The target is a 6-phosphogluconolactonase-like protein from Saccharomycetales, and the binder is a nanobody.

Target sequence, numbered sequentially: MVSVCKRDSGTDLANELGEFIIKRQNEALLSKQDHFYIAISGGSLINVLKKCLIDNKTIAAKVKWPQWRIYFVDERIVPFDSPDSNYGAFKKAILDPLSHNNDELNEGPTVYALNESLVGNGAAGNEKVAEDYESLLPKFPFHLLLLGFGPDGHTCSLFPNPEHRYLVEERKRHVMYCHDSPKPPSDRITITLPVIKSANSIAFVGEGASKQEILHEIFDIKNEKLPTVMVNDIGKDVYWFVNTIAFEKTKAIDITVV

Starting nanobody sequence, also numbered sequentially: EVQLVESGGGLVQPGGSLRLSCAASGSILSFRIQAWYRQAPGKGRELVAGILDSGSTKYADSVKGRFTISRDNAKNTLYLQMNSLRPEDTAVYYCAFGLGYTFSRGGVDYWGQGTLVTVSS

Folding the sequences together gives this model.
Amino acid sequence: MVSVCKRDSGTDLANELGEFIIKRQNEALLSKQDHFYIAISGGSLINVLKKCLIDNKTIAAKVKWPQWRIYFVDERIVPFDSPDSNYGAFKKAILDPLSHNNDELNEGPTVYALNESLVGNGAAGNEKVAEDYESLLPKFPFHLLLLGFGPDGHTCSLFPNPEHRYLVEERKRHVMYCHDSPKPPSDRITITLPVIKSANSIAFVGEGASKQEILHEIFDIKNEKLPTVMVNDIGKDVYWFVNTIAFEKTKAIDITVV
Amino acid sequence: EVQLVESGGGLVQPGGSLRLSCAASGSILSFRIQAWYRQAPGKGRELVAGILDSGSTKYADSVKGRFTISRDNAKNTLYLQMNSLRPEDTAVYYCAFGLGYTFSRGGVDYWGQGTLVTVSS
Repeated sequence: MVSVCKRDSGTDLANELGEFIIKRQNEALLSKQDHFYIAISGGSLINVLKKCLIDNKTIAAKVKWPQWRIYFVDERIVPFDSPDSNYGAFKKAILDPLSHNNDELNEGPTVYALNESLVGNGAAGNEKVAEDYESLLPKFPFHLLLLGFGPDGHTCSLFPNPEHRYLVEERKRHVMYCHDSPKPPSDRITITLPVIKSANSIAFVGEGASKQEILHEIFDIKNEKLPTVMVNDIGKDVYWFVNTIAFEKTKAIDITVV
Repeated sequence: EVQLVESGGGLVQPGGSLRLSCAASGSILSFRIQAWYRQAPGKGRELVAGILDSGSTKYADSVKGRFTISRDNAKNTLYLQMNSLRPEDTAVYYCAFGLGYTFSRGGVDYWGQGTLVTVSS
């Protein structure tokens, strides 16, 4: 099932995403895992999360951080202090503010990042980064995936071009090394379609005019070569959080827009 | 799976010293945090000292300057040197290893079974 949430402002969109996340948190905490297993994209999604989970004090008060198990759906194989690191950006935007407001070690989430000691060891080392990260994944479906997407229709580091079809063709491995990424930096790890298919809920987040053409491709044309379209087809419960500007060129006549 | 085994606990007089060890065995995993927690009778489990894979350390205020956490990565062993022991340090001490970044006890992936430290005249 695919649903769209459209809001006029970035603040309203962030707040709707935040309440959606809290609902998924609360459902997960009633499960036998007694924890909330979530995997996230980097990029602009991190700023949206800061707005709803840190800056909005009403929503922030509902977050049960010690019960969060946070993973990354993809990661650049770079040191954490690189501006390209998803963990580095997440730490700056989310974790550091939590440390200033919480002086107790036992008040924050648990964040599963790649093994930084394996970075910088060429292609063989990059395969080990992927294998190590796969070993960290939960042995059960994620409760929630938060996904960004690019103007080319990629999500995670699953790309639509022929040279990278091996990524979306994977059916067994849960984390793969993406070499020669079309977007810099060239070396990445990514979760695969099996992980995405098994997840309880999936939420895409997209804002701005730069998303207009790709959202039309995803919802109106349904170009089957796009990993974003593949996710819509295989996902158990898929939500799209978009602002009005991003959705302006999309009709989505067969999808409920709320 | 990973098993953690503590050793080095025992009875010691106030002002004394003990060195706790925690050996990790089983599957080889890259731990991001390694820590010691303790639980005194009638109290909850609390962080004593922790060390990140970066080497950064953190100590509870009650043990700063008296306790030192260290590790030997080649042996997969974590240590706690406890000096100037006091009766209030009496507790069961637990080794804790995590695959994620946090010293929250809810973020610990592997616990040892504990070793008793009694500080008494």

Every structure and binding effect described here was computed, not measured, so each should be read as a prediction.

The first design carried Gly106Asp, a substitution in the binder's third binding loop, CDR3. Gly106 had no side chain to offer, but its backbone hydrogen-bonded to the target's Arg69. The substitution is predicted to bind more tightly than the starting sequence, and it became the new parent sequence. Asp106 kept the backbone bond to Arg69 and added a hydrogen bond to the target's His35, while Phe103 of the binder lost its packing against the target's Leu105. A likely reason for the gain is that a polar side chain suits the polar surroundings of His35 and Arg69.

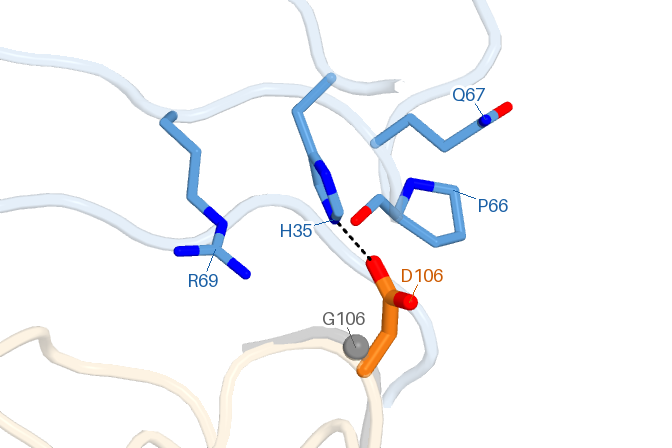
Gly106Asp, with the old side chain in gray, the new one in orange and target residues His35, Pro66, Gln67 and Arg69 in blue. The close-ups each come from a single predicted structure, whose polar contacts are dashed; the text counts only contacts that most of the models share.

Next came Gln34Met/Phe103Tyr. Gln34, in CDR1, made no steady contact with the target, and Phe103, in CDR3, only grazed the target's Asn106. The predicted effect of the pair was positive, so both substitutions were carried forward. Yet neither Met34 nor Tyr103 gained a steady contact of its own. The contacts do not explain the improvement, and because the two changes arrived together, neither can claim it.

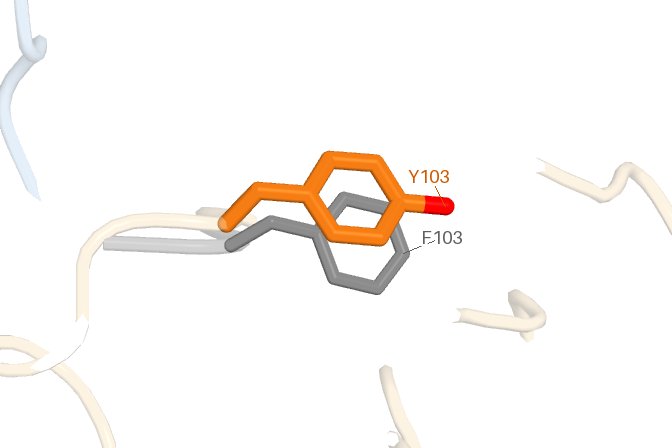
The Phe103Tyr position, where no target residue is close enough to be drawn.

Gly100Gln turned to another CDR3 glycine. In the parent sequence, Gly100 sat lightly against the target's Thr110, Val111 and Tyr112. The substitution is expected to hurt binding badly, and the parent sequence was kept. The model gave no dependable placement for the glutamine, so its new contacts cannot be read. One plausible reason is size: glycine fits close to this strand, and a long side chain may not.

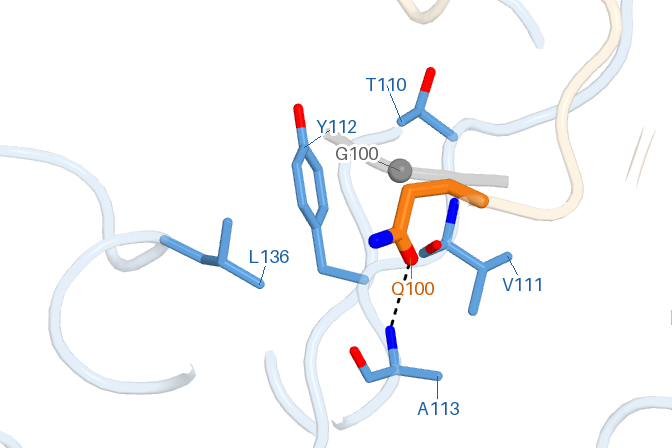
Gly100Gln near target residues Thr110, Val111, Tyr112, Ala113 and Leu136.

The same glycine changed again in Gly100Phe/Asp109Asn, this time to a large aromatic residue. Asp109, near the end of CDR3, had brushed the target's Tyr112, and asparagine removed its negative charge. The modelled interaction became far weaker, and the parent sequence stood. Neither new residue could be placed reliably. Bulk at position 100 is again a reasonable suspect, but this design cannot separate it from the change at 109.

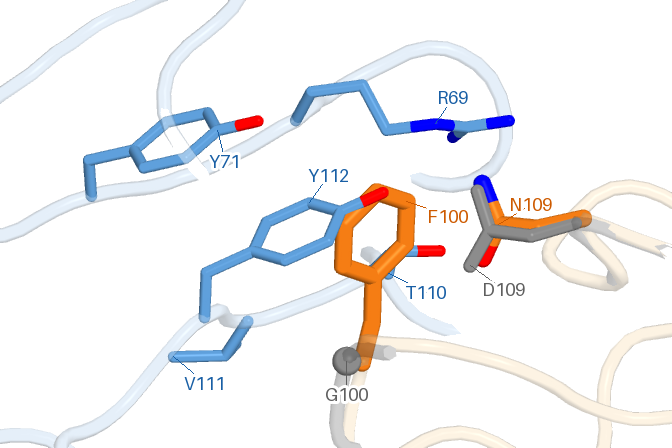
Gly100Phe/Asp109Asn, laid onto the earlier design's pose, with target residues Arg69, Tyr71, Thr110, Val111 and Tyr112.

Arg32His moved to CDR1. Arg32 was a busy residue: its side chain hydrogen-bonded to the backbone of the target's Ala113, packed against Asn115 and formed a salt bridge with Asp132. The substitution is expected to reduce affinity severely, so arginine stayed. The histidine had no trustworthy position in the model. Histidine is shorter than arginine and usually uncharged at neutral pH, so it probably makes a poorer partner for the negative charge of Asp132.

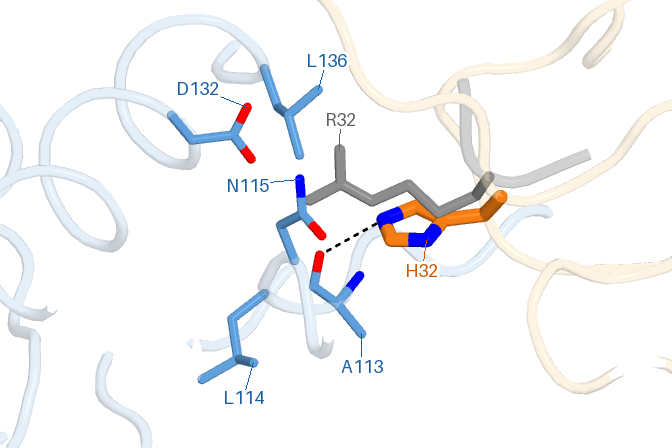
Arg32His near target residues Ala113, Leu114, Asn115, Asp132 and Leu136.

Gly107Arg placed a long, positively charged side chain in CDR3, where Gly107 had rested lightly near the target's Arg69 and Thr110. It is predicted to bind much more weakly, and the parent sequence was unchanged. No contacts could be assigned to the arginine with confidence. The likely problem is bulk where glycine had sat close to the target, perhaps made worse by a second positive charge near Arg69.

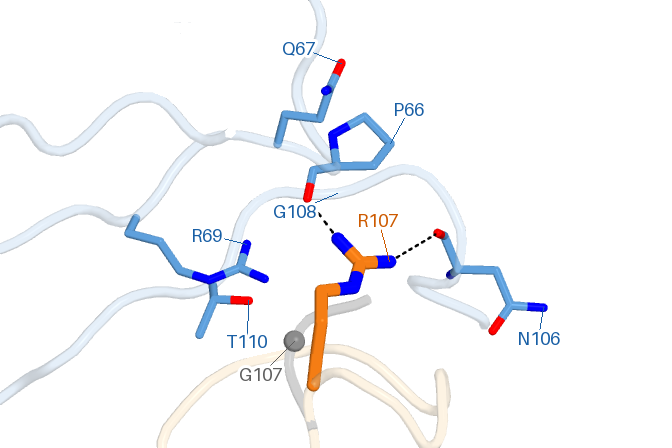
Gly107Arg near target residues Pro66, Gln67, Arg69, Asn106, Gly108 and Thr110.

Asp106Thr revisited the position changed in the first design. Asp106 now hydrogen-bonded to and packed against His35, formed a salt bridge with Arg69 and kept its backbone bond to that same arginine. Replacing it left the predicted binding about the same, and aspartate was retained. Threonine kept only the backbone bond to Arg69, while Tyr103 began packing against Leu105. The model therefore seems not to depend heavily on the aspartate's charge; a smaller polar residue was tolerated too.

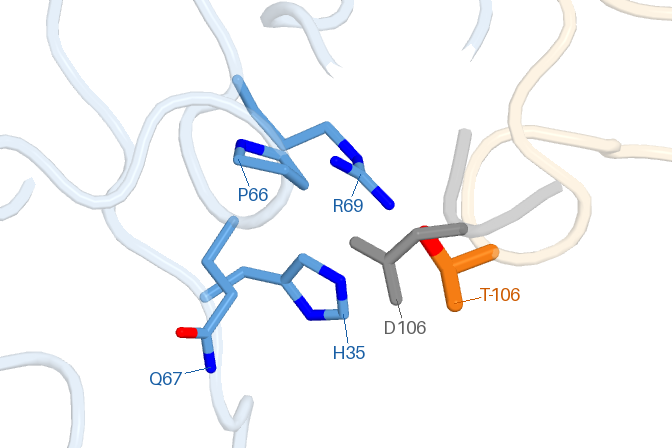
Asp106Thr near target residues His35, Pro66, Gln67 and Arg69.

Gly107Pro tested a compact but rigid residue where glycine had lightly touched Arg69 and Thr110. The predicted effect was strongly negative, and glycine remained. Proline was placed clearly and still touched both target residues. Elsewhere, Ser104 gained packing against the target's Pro66, and Asp106 lost its packing against His35. These modest shifts do not account for so large a drop. Proline's restricted backbone may suit the loop poorly.

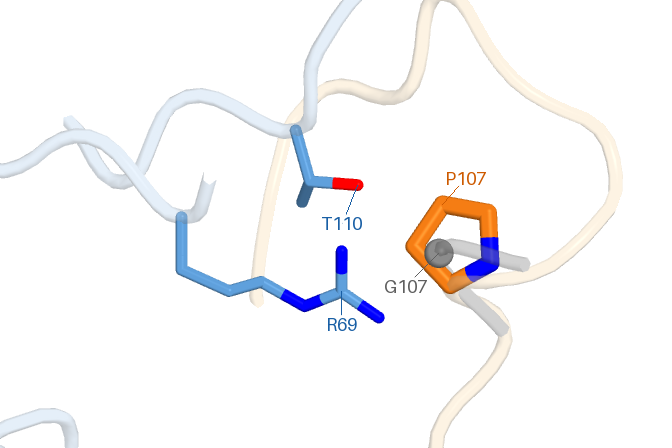
Gly107Pro near target residues Arg69 and Thr110.

Arg32Tyr/Ser104Val combined a CDR1 change with one in CDR3. Arg32 still held its salt bridge to Asp132 and its contacts with Ala113 and Asn115, while Ser104 skimmed Pro66, Glu107 and Gly108 of the target. Together the substitutions are expected to hurt binding greatly, and neither was kept. Neither new side chain had a dependable placement. Tyrosine carries no positive charge to pair with Asp132, which fits the outcome of Arg32His, although the valine's share is unknown.

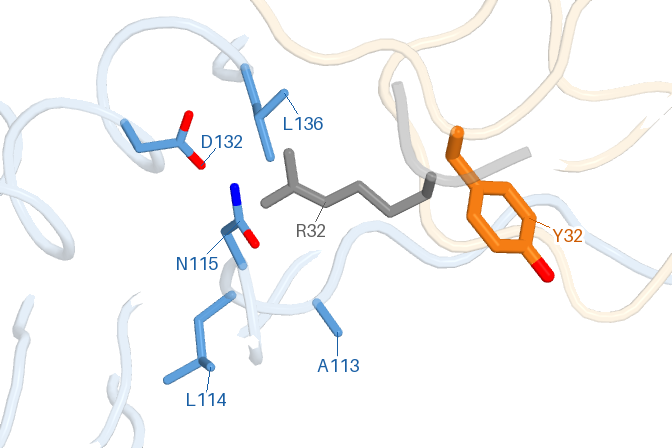
Arg32Tyr near target residues Ala113, Leu114, Asn115, Asp132 and Leu136.

In Thr102Asp/Gly107Phe, both substitutions fell in CDR3. Thr102 had packed against the target's Thr110, and Gly107 had lain lightly beside Arg69 and Thr110. The modelled interaction weakened drastically, leaving the parent sequence in place. The new residues could not be positioned with confidence. A bulky phenylalanine at 107 fits the trouble seen with other replacements there, but the added charge at 102 was never tested apart from it.

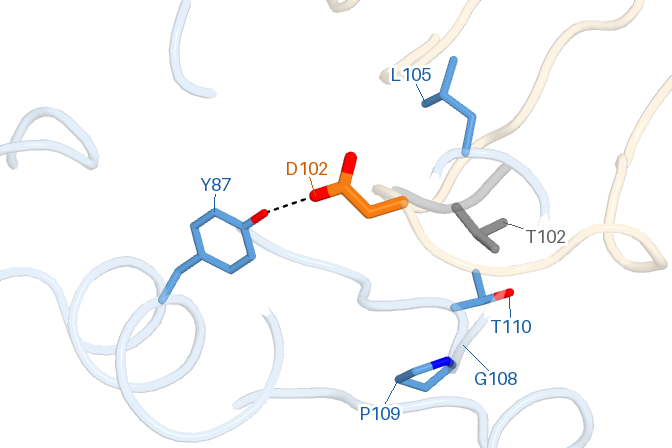
Thr102Asp near target residues Tyr87, Leu105, Gly108, Pro109 and Thr110.

Ile33Val/Asp53Asn paired a slight trimming in CDR1 with the loss of a negative charge in CDR2. Neither Ile33 nor Asp53 had made steady contact with the target. The pair is predicted to enhance affinity, and it was built into the new parent sequence. Asn53 hydrogen-bonded to the target's Asn115, as did the backbone of Leu29 in CDR1, while Val33 still made no steady contact. A neutral polar side chain probably suits Asn115, but the two substitutions were not tested separately.

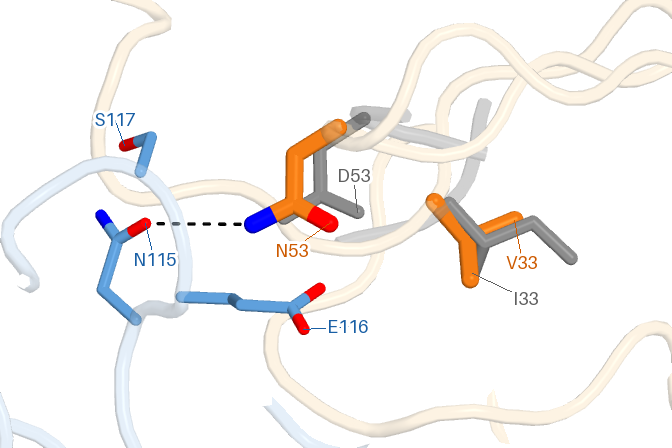
Ile33Val/Asp53Asn near target residues Asn115, Glu116 and Ser117.

Tyr101Met/Asp106Ile exchanged two CDR3 residues for hydrophobic ones. Tyr101 had packed against the target's Phe80 and Ala113 and paired with Val111 backbone to backbone. Asp106 had bonded to His35 and Arg69. This design is expected to bind more weakly, a plain loss but not among the steepest, and the parent sequence was retained. Met101 packed against Phe80 and Tyr87 and kept the backbone pairing; Ile106 packed against Pro66 and kept its backbone bond to Arg69. Losing the tyrosine's aromatic ring may have contributed, though the pair leaves this open.

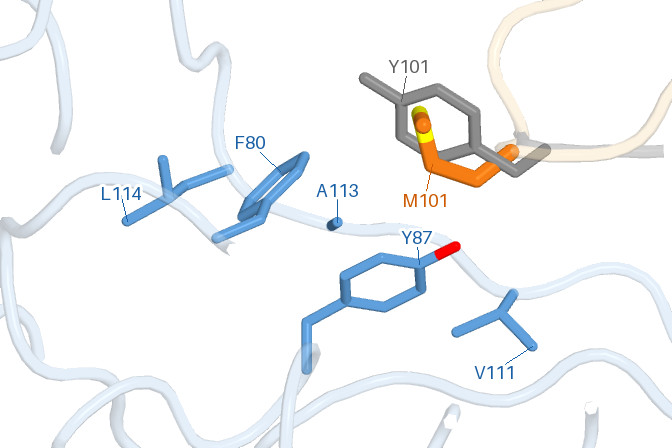
Tyr101Met near target residues Phe80, Tyr87, Val111, Ala113 and Leu114.

Asn53His/Asp106Leu altered two positions that had changed before. Asn53 had hydrogen-bonded to Asn115, and Asp106 had held His35 and Arg69. The predicted effect was sharply negative, so both parent residues stayed. Yet His53 bonded to Asn115 and Ser117 and packed against the latter. Leu106 packed against Pro66, and its backbone bonded to His35 and Arg69. Asp109 gained a salt bridge with Arg69, while Leu29 lost its bond to Asn115. The contacts do not explain the size of the loss, though a greasy leucine may sit poorly in polar surroundings.

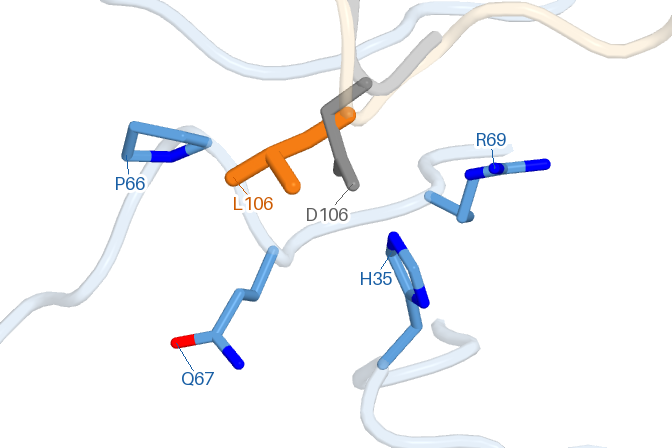
Asp106Leu near target residues His35, Pro66, Gln67 and Arg69.

Gly100Ile/Ser104Gln enlarged two small CDR3 residues. Gly100 had made light contact with Thr110, Val111 and Tyr112, and Ser104 had grazed Asn106. The pair is predicted to weaken binding severely, and it was not adopted. Ile100 packed against Thr110 and Tyr112, and Gln104 against Leu105. Asn53 also packed against Ser117, and Tyr101 hydrogen-bonded to the backbone of Glu116. In exchange, Tyr101 lost its backbone pairing with Val111, Thr102 its packing against Thr110, and Asp106 its backbone bond to Arg69. The added bulk may have displaced the loop, but the contributions cannot be divided.

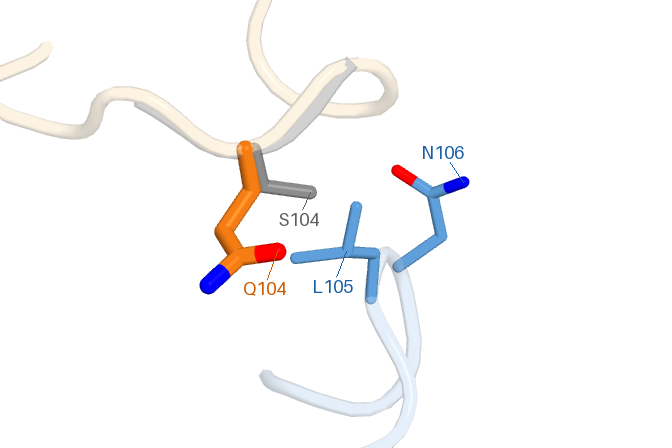
Ser104Gln, with the old binder laid onto the new pose, near target residues Leu105 and Asn106.

Gly100Arg put a long, charged residue where glycine had lightly met Thr110, Val111 and Tyr112. Affinity is expected to fall steeply, and the parent sequence held. The arginine's placement was too uncertain to interpret. Its size is the simplest explanation, since it shares that feature with every other replacement tried here.

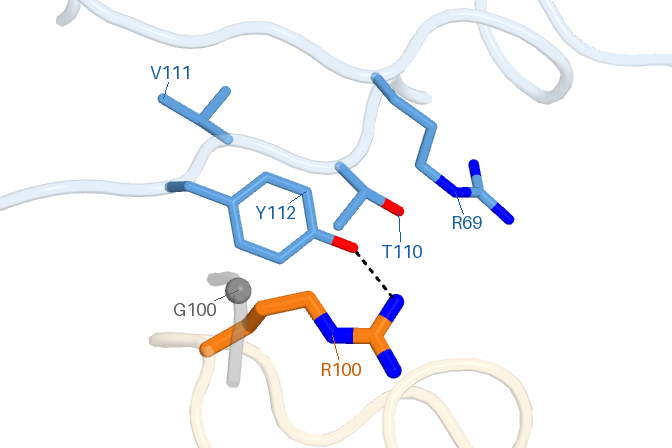
Gly100Arg near target residues Arg69, Thr110, Val111 and Tyr112.

Tyr101Glu replaced an aromatic side chain with a negatively charged one. Tyr101 had packed against Phe80 and Ala113 while its backbone paired with Val111. The modelled interaction became much weaker, and tyrosine was kept. Glu101 preserved the backbone pairing and hydrogen-bonded to Tyr87, and the binder's Leu47 and Lys58 gained packing against Leu105. However, the packing against Phe80 and Ala113 disappeared, as did Leu29's bond to Asn115. A charged side chain is probably a poor substitute for an aromatic one beside Phe80.

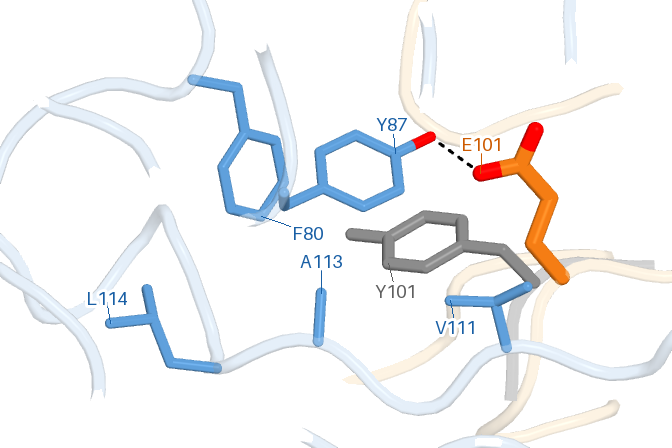
Tyr101Glu near target residues Phe80, Tyr87, Val111, Ala113 and Leu114.

The best design overall was the one that introduced Ile33Val/Asp53Asn, which also carried Gly106Asp and Gln34Met/Phe103Tyr. It is predicted to bind far more tightly than the starting nanobody.

Final nanobody sequence: EVQLVESGGGLVQPGGSLRLSCAASGSILSFRVMAWYRQAPGKGRELVAGILNSGSTKYADSVKGRFTISRDNAKNTLYLQMNSLRPEDTAVYYCAFGLGYTYSRDGVDYWGQGTLVTVSS

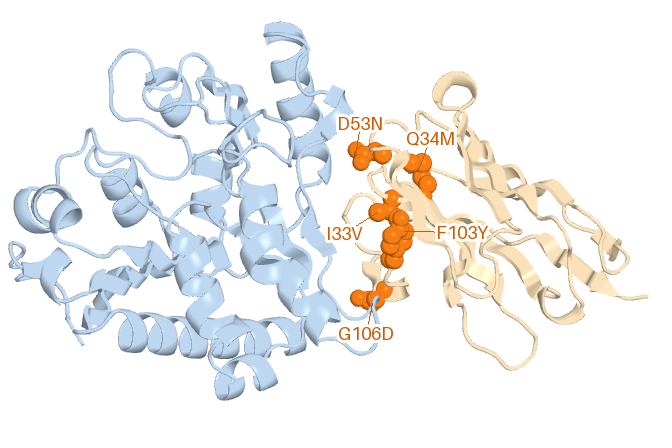
The whole final complex, with the target in pale blue, the binder in pale orange and the side chains that differ from the start as orange spheres.

For this target, the predictions favor a binder that keeps a long, positively charged arginine at position 32, facing Asp132, Ala113 and Asn115. They favor an aromatic tyrosine at 101, against Phe80 and Ala113; glutamate there looked costly, and methionine was disfavored in combination. Positions 100 and 107 appear to need glycine, since every replacement came with a large predicted loss, some of them alongside other changes. Position 106 seems to accept a small polar side chain, aspartate or threonine, while hydrophobic ones fared poorly only in pairs. Asparagine at 53 is a promising partner for Asn115, though its benefit was never isolated. Leu99, packed against Tyr112 and Leu136, and Thr102, against Thr110, also belong to the modelled interface, but neither was tested alone. Above all, new contacts were no guarantee of a better prediction: what to avoid is bulk at the two glycines and the loss of Arg32's charge or Tyr101's ring.